Editing a minibinder against an aldehyde ferredoxin oxidoreductase C-terminal domain-containing protein

The starting design was a 79-residue minibinder that set four helices against a largely helical surface of its target, an aldehyde ferredoxin oxidoreductase C-terminal domain-containing protein from Gammaproteobacteria. All structures and binding changes came from computation, not measurement.

Target sequence: MTGDETTQASLDLAAERIFTLHRAYTVKLMQNNDMRNAHDLICSWVFDKDPKIPVFSEGTDKMDRDDMRESLTLFYEEMGWHPELGCPTRETLNRLGLEDVADDLAAQNLLPA

Starting design: DDDDDDDDLAEYLSKPALSLLLKIYYNNPTEEEYKELAKIISAAARYMASRNDDPKYKIAKFMTANSFQEILKHLKENQ

Here is the predicted structure of the unmutated complex.
């Protein structure tokens, strides 16, 4: 087990923690844990102009609204966030060493059950 | 990039970036902290987007852009 494998594991954990904490901050700032509907779905006017949009810079994939919703669910699941809301869970925040953040969100009734 | 750059990024995201984002979580950013927040999120997003071709990471770049733009908008409205 070389430093490359350890470094990659460290980067994965650090990036996951940063993303999750940033999401928690966004939930708190907006006072709304339904991040899927309040924040993550592309504004309706974008799809009004083009019902399928390119989402990735390197691919030829285009996404309609349903493709976007499915991709968000998969991303939430990989991050350990609530698969419908896109808000971090207590389990995930605790695993990442962010127990105080979980308690803070819970005290504001923002942490999903 | 080589392994030393990755070690520096891992240390950066684990210590200074985490400390700053925790401060921001509880106390909102100053203008200087806001600029550093943008760098932190962009670095983490680029790493995750480059990690592999797994379908769930295909959207990471997009998720970062949308989330960051909304945070910027809310912060501007509160200043």

Binder helix 1 rested on target L11, and helix 2 followed target I18, L21 and Y25. Helix 3 covered target D12, A15 and F19, while helix 4 reached target H39, M68 and F75. Each trial edited the parent sequence, meaning the best design up to that point.

Trial 1 made D1->S + A45->V. Binder D1 had no lasting contact, and A45 in helix 3 only grazed target F19. The pair was predicted to strengthen binding and was carried forward. S1 stayed free while V45 packed against that phenylalanine, so the larger nonpolar side chain probably filled a gap.

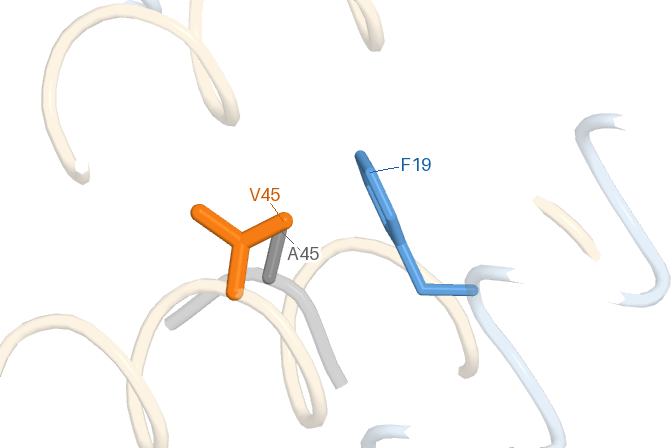
A45->V beside target F19, with the old side chain gray, the new one orange and the target blue. Here and below, any dashes link polar atoms that lie close in one sampled model; a bond that most other predictions lack is treated as absent in the text.

Trial 2 tried D3->K + I41->L + K56->I + F62->H. Binder D3 lay near like-charged target D4, I41 touched target H22, K56 skimmed target F75 and E78, and F62 met target C43, V46, F56 and M68. Predicted binding hardly changed, and the parent sequence stayed. L41 kept the histidine contact, I56 found target L74, and H62 made only glancing contacts. Gains and losses may have cancelled.

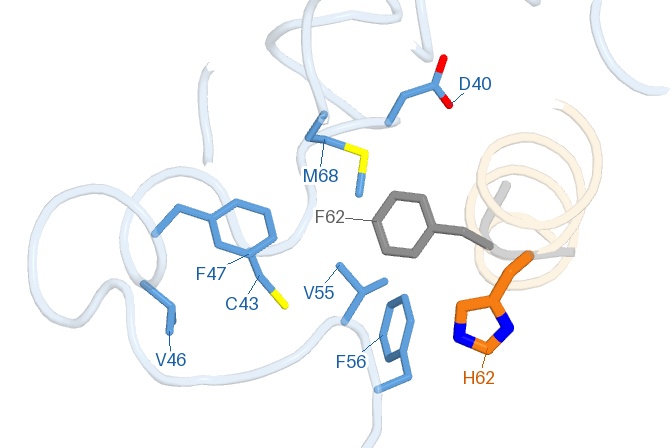
F62->H among target C43, V46, F56 and M68.

Trial 3 paired L18->Y + I41->V, at binder residues touching target R17 and H22 respectively. The predicted effect was neutral, and neither was kept. Y18 extended to target L21 and L98, and V41 still met the histidine. Position 41 seemed tolerant of different branched nonpolar side chains.

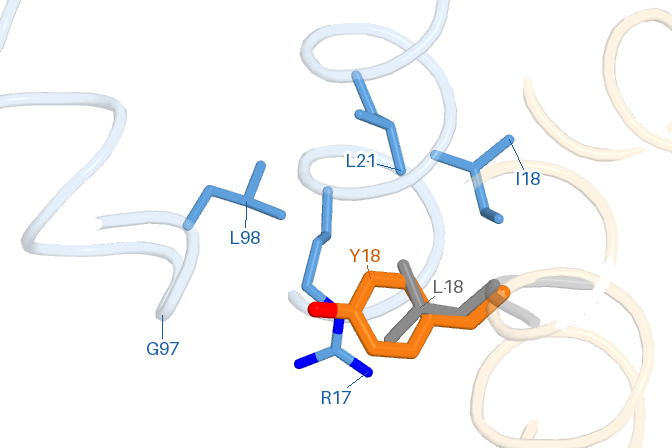
L18->Y near target R17, L21 and L98.

In trial 4, I41->R + E70->V replaced residues resting on target H22 and M30. The variant was predicted to bind worse. V70 still touched the methionine, but R41 had no stable partner, and the binder's N-terminal region lost target T7 and L11. Removing nonpolar packing from the histidine was a plausible cost.

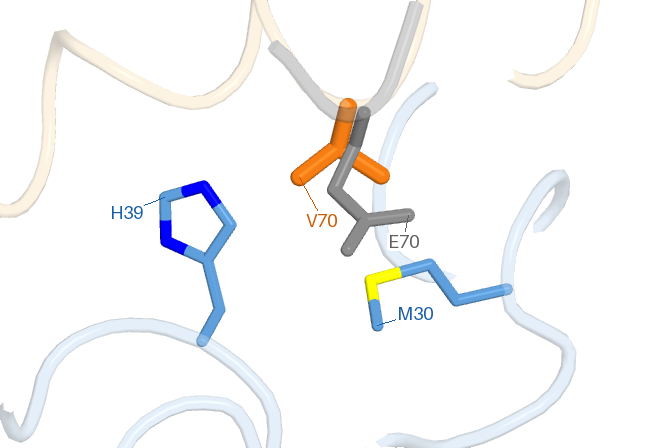
E70->V beside target M30 and H39.

Trial 5 combined L18->K + N28->L + Y47->K + Y57->I. Binder L18 touched target R17, N28 hydrogen-bonded to target Y25, and Y57 brushed target E78. Binder Y47 lay across target L11, D12 and A15, hydrogen-bonding to the aspartate. The set was expected to reduce affinity sharply. K47 formed a salt bridge with target D12 while binder R51 lost its own, and K18 and L28 largely disengaged. The lysine may merely have displaced an existing charge pair.

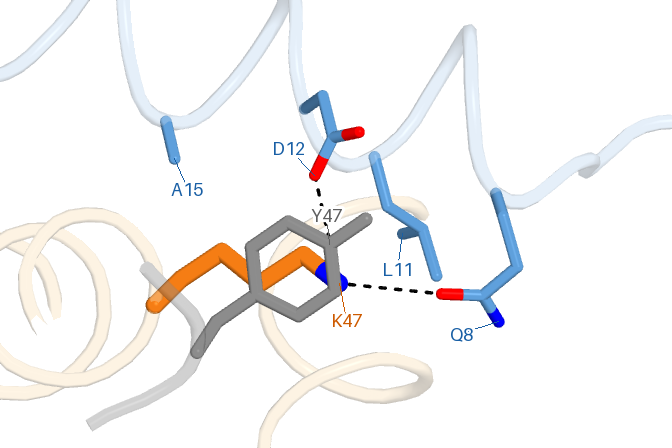
Y47->K with target Q8, L11, D12 and A15.

Trial 6 introduced S14->T + L18->Y + N66->S + I71->A. Binder S14 and L18 sat by target R17, N66 hydrogen-bonded to the backbone and side chain of target H39, and I71 leaned on target Y25. These edits were predicted to destabilize the complex greatly. S66 lost the backbone bond, and A71 scarcely reached the target. Since Y18 had been tolerated earlier, the shortened helix 4 side chains were likelier causes.

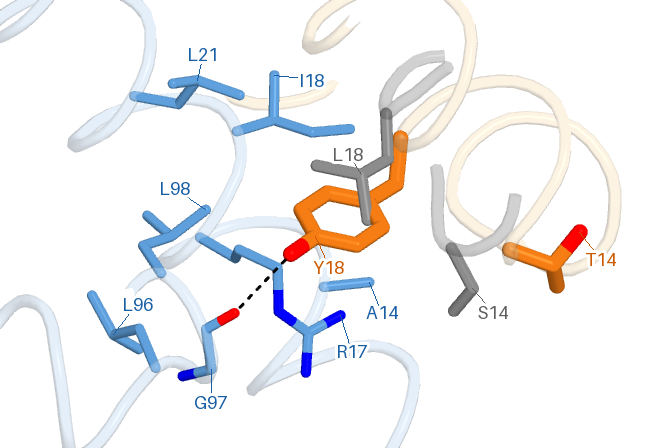
L18->Y and S14->T near target A14, R17, L21 and L98.

Trial 7 made L18->Q + D54->S + I59->L + F62->M. Binder L18 touched target R17, loop residue D54 was free, and I59 and F62 shared target M68. The predicted effect was positive, and this became the parent sequence. Q18 hydrogen-bonded to target R17 while covering target A14 and I18. L59 added target L72 and F75, M62 met target F47 and M68, and binder Y34 gained a hydrogen bond to target H22. Glutamine probably suited a site that mixed charge with nonpolar surface, though no edit was isolated.

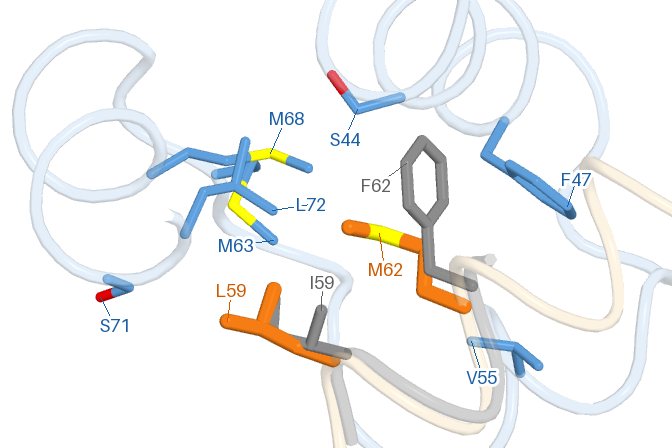
F62->M and I59->L among target F47, M68, S71 and L72.

Trial 8 tested L22->K + Y26->R + E32->K + M62->F. Binder L22 rested on target L21, Y26 lay loosely by target D100, E32 was free, and M62 touched target F47 and M68. The combination was predicted to weaken binding. K22 and R26 both formed salt bridges with target D100, but F62 only grazed target V55. The charge pairs perhaps could not repay the lost methionine packing, since charged groups give up favorable hydration when they pair.

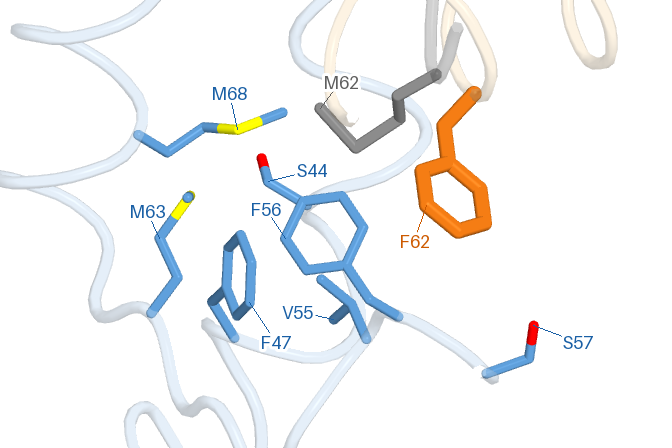
M62->F near target F47, V55 and M68.

Trial 9 brought L9->I + I41->V + N52->K + E70->R. Binder L9 and N52 had no lasting contacts, I41 touched target H22, and E70 just reached target H39. The edits were expected to enhance affinity, and all entered the parent sequence. R70 lay along target M30 and H39 and hydrogen-bonded to the backbone of target A38. The other edits gained no contacts, pointing to arginine's long chain and donor tip as the likely benefit.

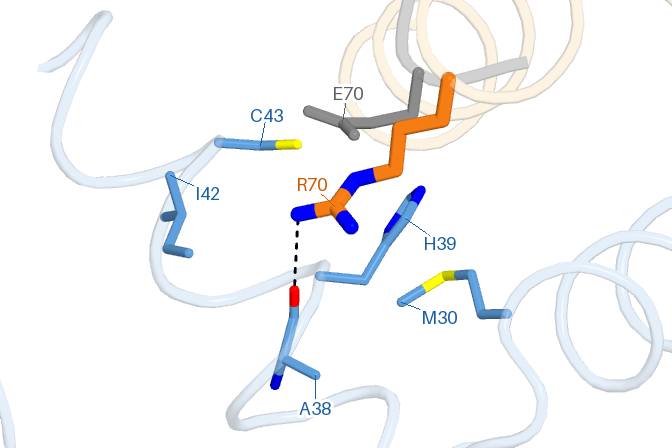
E70->R beside target M30, A38 and H39.

Trial 10 changed two helix 3 tyrosines, Y34->Q + Y47->F, which hydrogen-bonded to target H22 and D12 respectively. The design was predicted to bind far worse. Q34 lost contact, while F47 kept its packing but lacked the hydroxyl needed to bond to the aspartate. One or both hydrogen bonds probably mattered considerably.

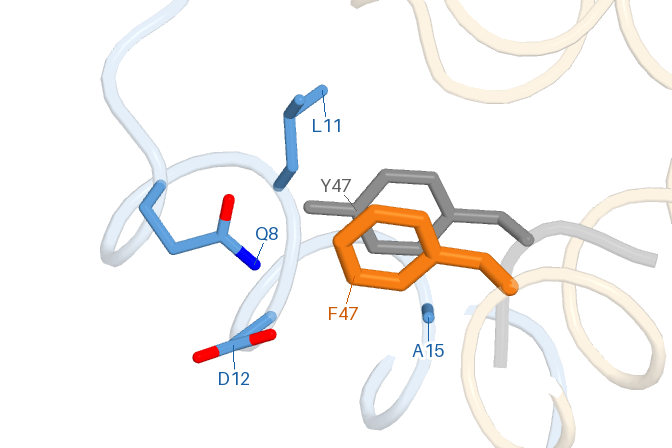
Y47->F with target Q8, L11, D12 and A15.

Trial 11 applied L13->K + R51->Q + K56->M + R70->P. Binder L13 touched target L11, R51 and K56 formed salt bridges with target D12 and E78, and R70 bonded to target A38. The predicted effect was strongly negative. K13 spread over target S10, L11 and A14, but both salt bridges and the position 70 hydrogen bond vanished. Those losses were a likely cause, and proline may also have strained helix 4.

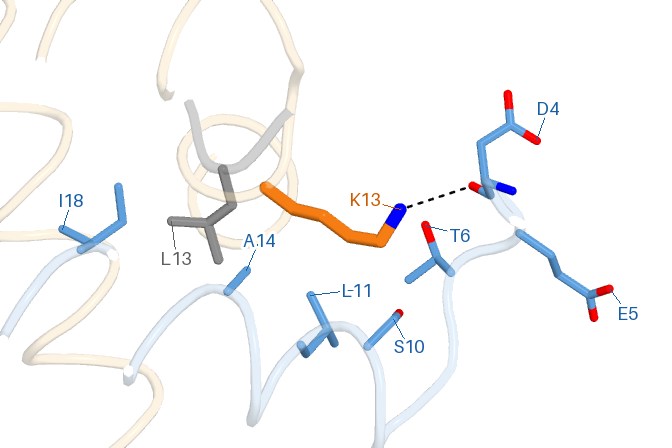
L13->K near target S10, L11 and A14.

Trial 12 joined Q18->H + A44->N + K56->L + F68->Y. Binder Q18 bonded to target R17, A44 sat against target A15 and I18, K56 paired with target E78, and F68 touched target H22. Together they were predicted to destabilize the complex. N44 bonded to the backbone of target A15 and Y68 moved to target I53 and F56. The polar links lost at binder positions 18 and 56 may have outweighed these contacts.

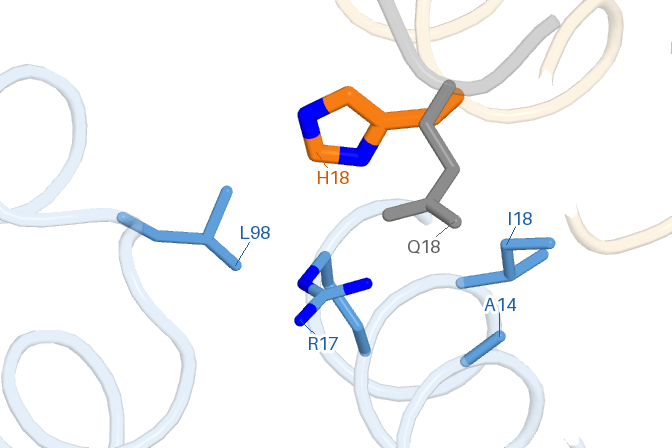
Q18->H beside target A14, R17 and I18.

Trial 13 made I24->L + A44->R + S67->L + H74->R. Binder I24 touched target Y25, A44 faced target A15 and I18, S67 hydrogen-bonded to target H39, and H74 met target L29. The set was predicted to weaken binding severely. The binder could not be placed reliably, leaving its new contacts unknown. Arginine crowding the space that alanine had occupied was one possible explanation.

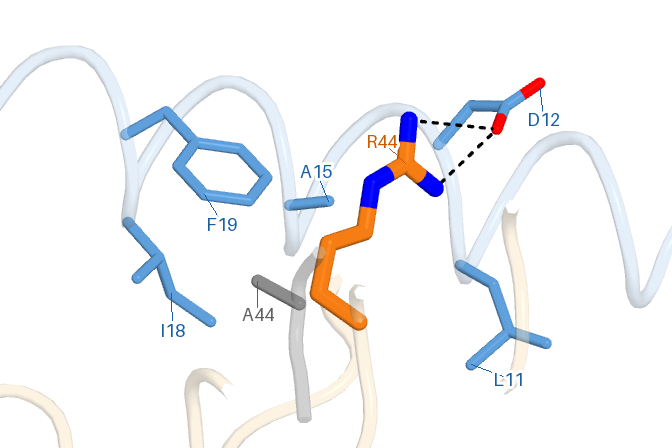
A44->R with target A15, I18 and F19.

Trial 14 tried Y25->H + N28->T + M48->L + F68->K. Binder Y25 lay among target A24, K28 and V101 and bonded to target D104. Binder N28, M48 and F68 contacted target Y25, F19 and H22 respectively. Expected affinity stayed about level, and the parent sequence was retained. H25 kept most of the packing and bonded to target L21 and K28, while L48 covered target A15 and F19. These contacts perhaps offset the disengagement of binder T28 and K68.

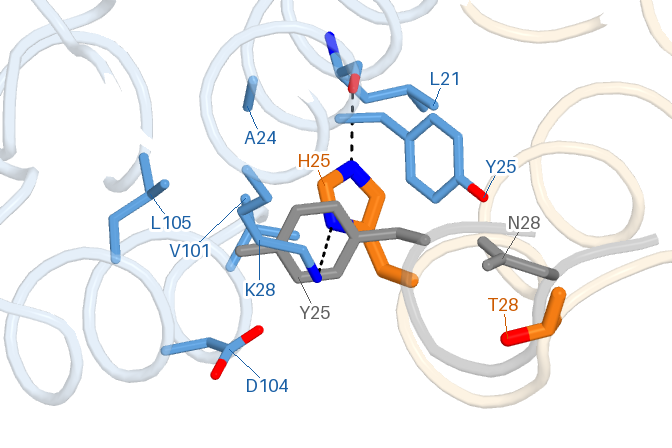
Y25->H and N28->T near target L21, Y25, K28 and D104.

Trial 15 shortened four side chains with Q18->N + L59->A + M62->V + L75->V. Binder Q18 bonded to target R17, L59 covered target S71, L72 and F75, M62 now lay on target C43 and S44, and L75 brushed target Y25. The variant was predicted to bind much worse. N18 lost the hydrogen bond, A59 kept only target S71, and V62 shifted to target V46, V55 and M68. Insufficient reach at positions 18 and 59 was a likely reason.

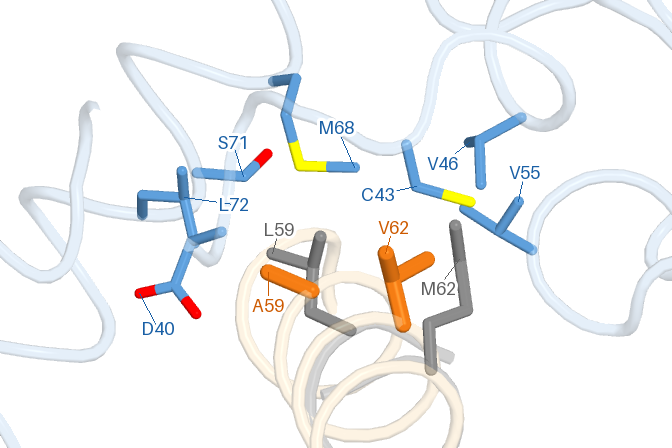
M62->V and L59->A among target C43, V46, M68, S71 and L72.

Trial 16 tested K58->R + M63->I in helix 4, where K58 had no steady partner and M63 touched target D40 and F75. Predicted stability was essentially unchanged, so the edits were not adopted. I63 kept both contacts and R58 formed a salt bridge with target E58, but binder R70 lost its packing, possibly cancelling the gain.

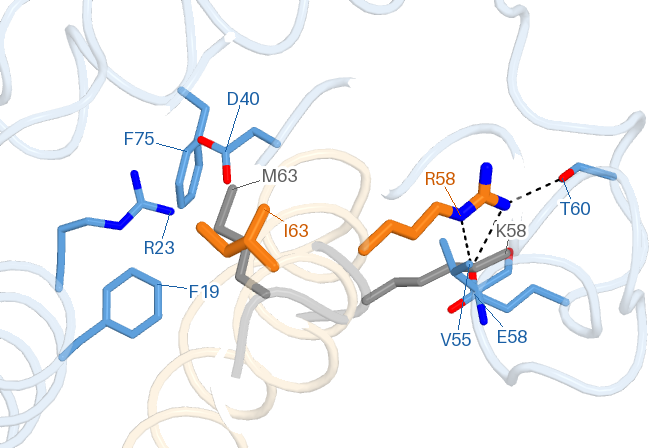
M63->I and K58->R near target D40, V55, E58 and F75.

The best design came from trial 9 and also carried the edits of trials 1 and 7. It was predicted to bind far better than the starting design, with a confidently modelled interface.

Final design: SDDDDDDDIAEYLSKPAQSLLLKIYYNNPTEEEYKELAKIVSAAVRYMASRKDSPKYKLAKMMTANSFQRILKHLKENQ

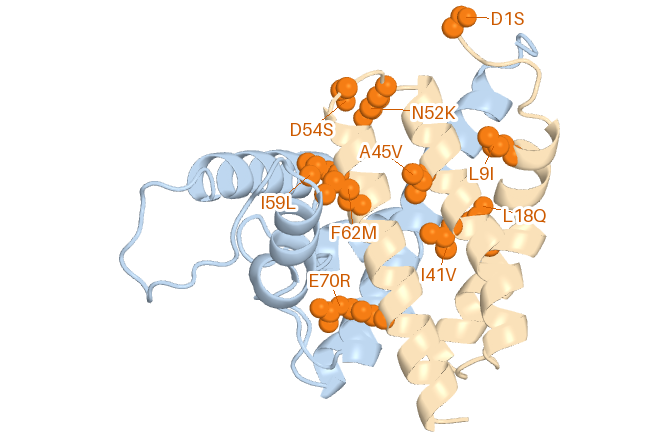
The final complex, with the target pale blue, the binder pale orange and side chains that differ from the start as orange spheres.

Overall, the predictions favored close nonpolar packing supported by well-placed polar bonds, although combined edits left individual contributions uncertain. In binder helix 2, that meant glutamine at 18 for target R17 and a hydrogen-bonding ring at 25. Helix 3 did best with a branched nonpolar residue at 41, alanine at 44 and valine at 45 against target F19, along with Y34 for target H22 and Y47 and R51 for target D12. Helix 4 did best with leucine at 59, flexible methionine at 62, N66 and S67 for target H39, arginine at 70 and nonpolar bulk at 71.

The predictions argued against arginine at binder positions 41 or 44, proline in helix 4, shortening residues 18, 59 or 71, and removing both helix 3 tyrosine hydrogen bonds. New salt bridges brought no predicted gain in designs that also gave up existing contacts.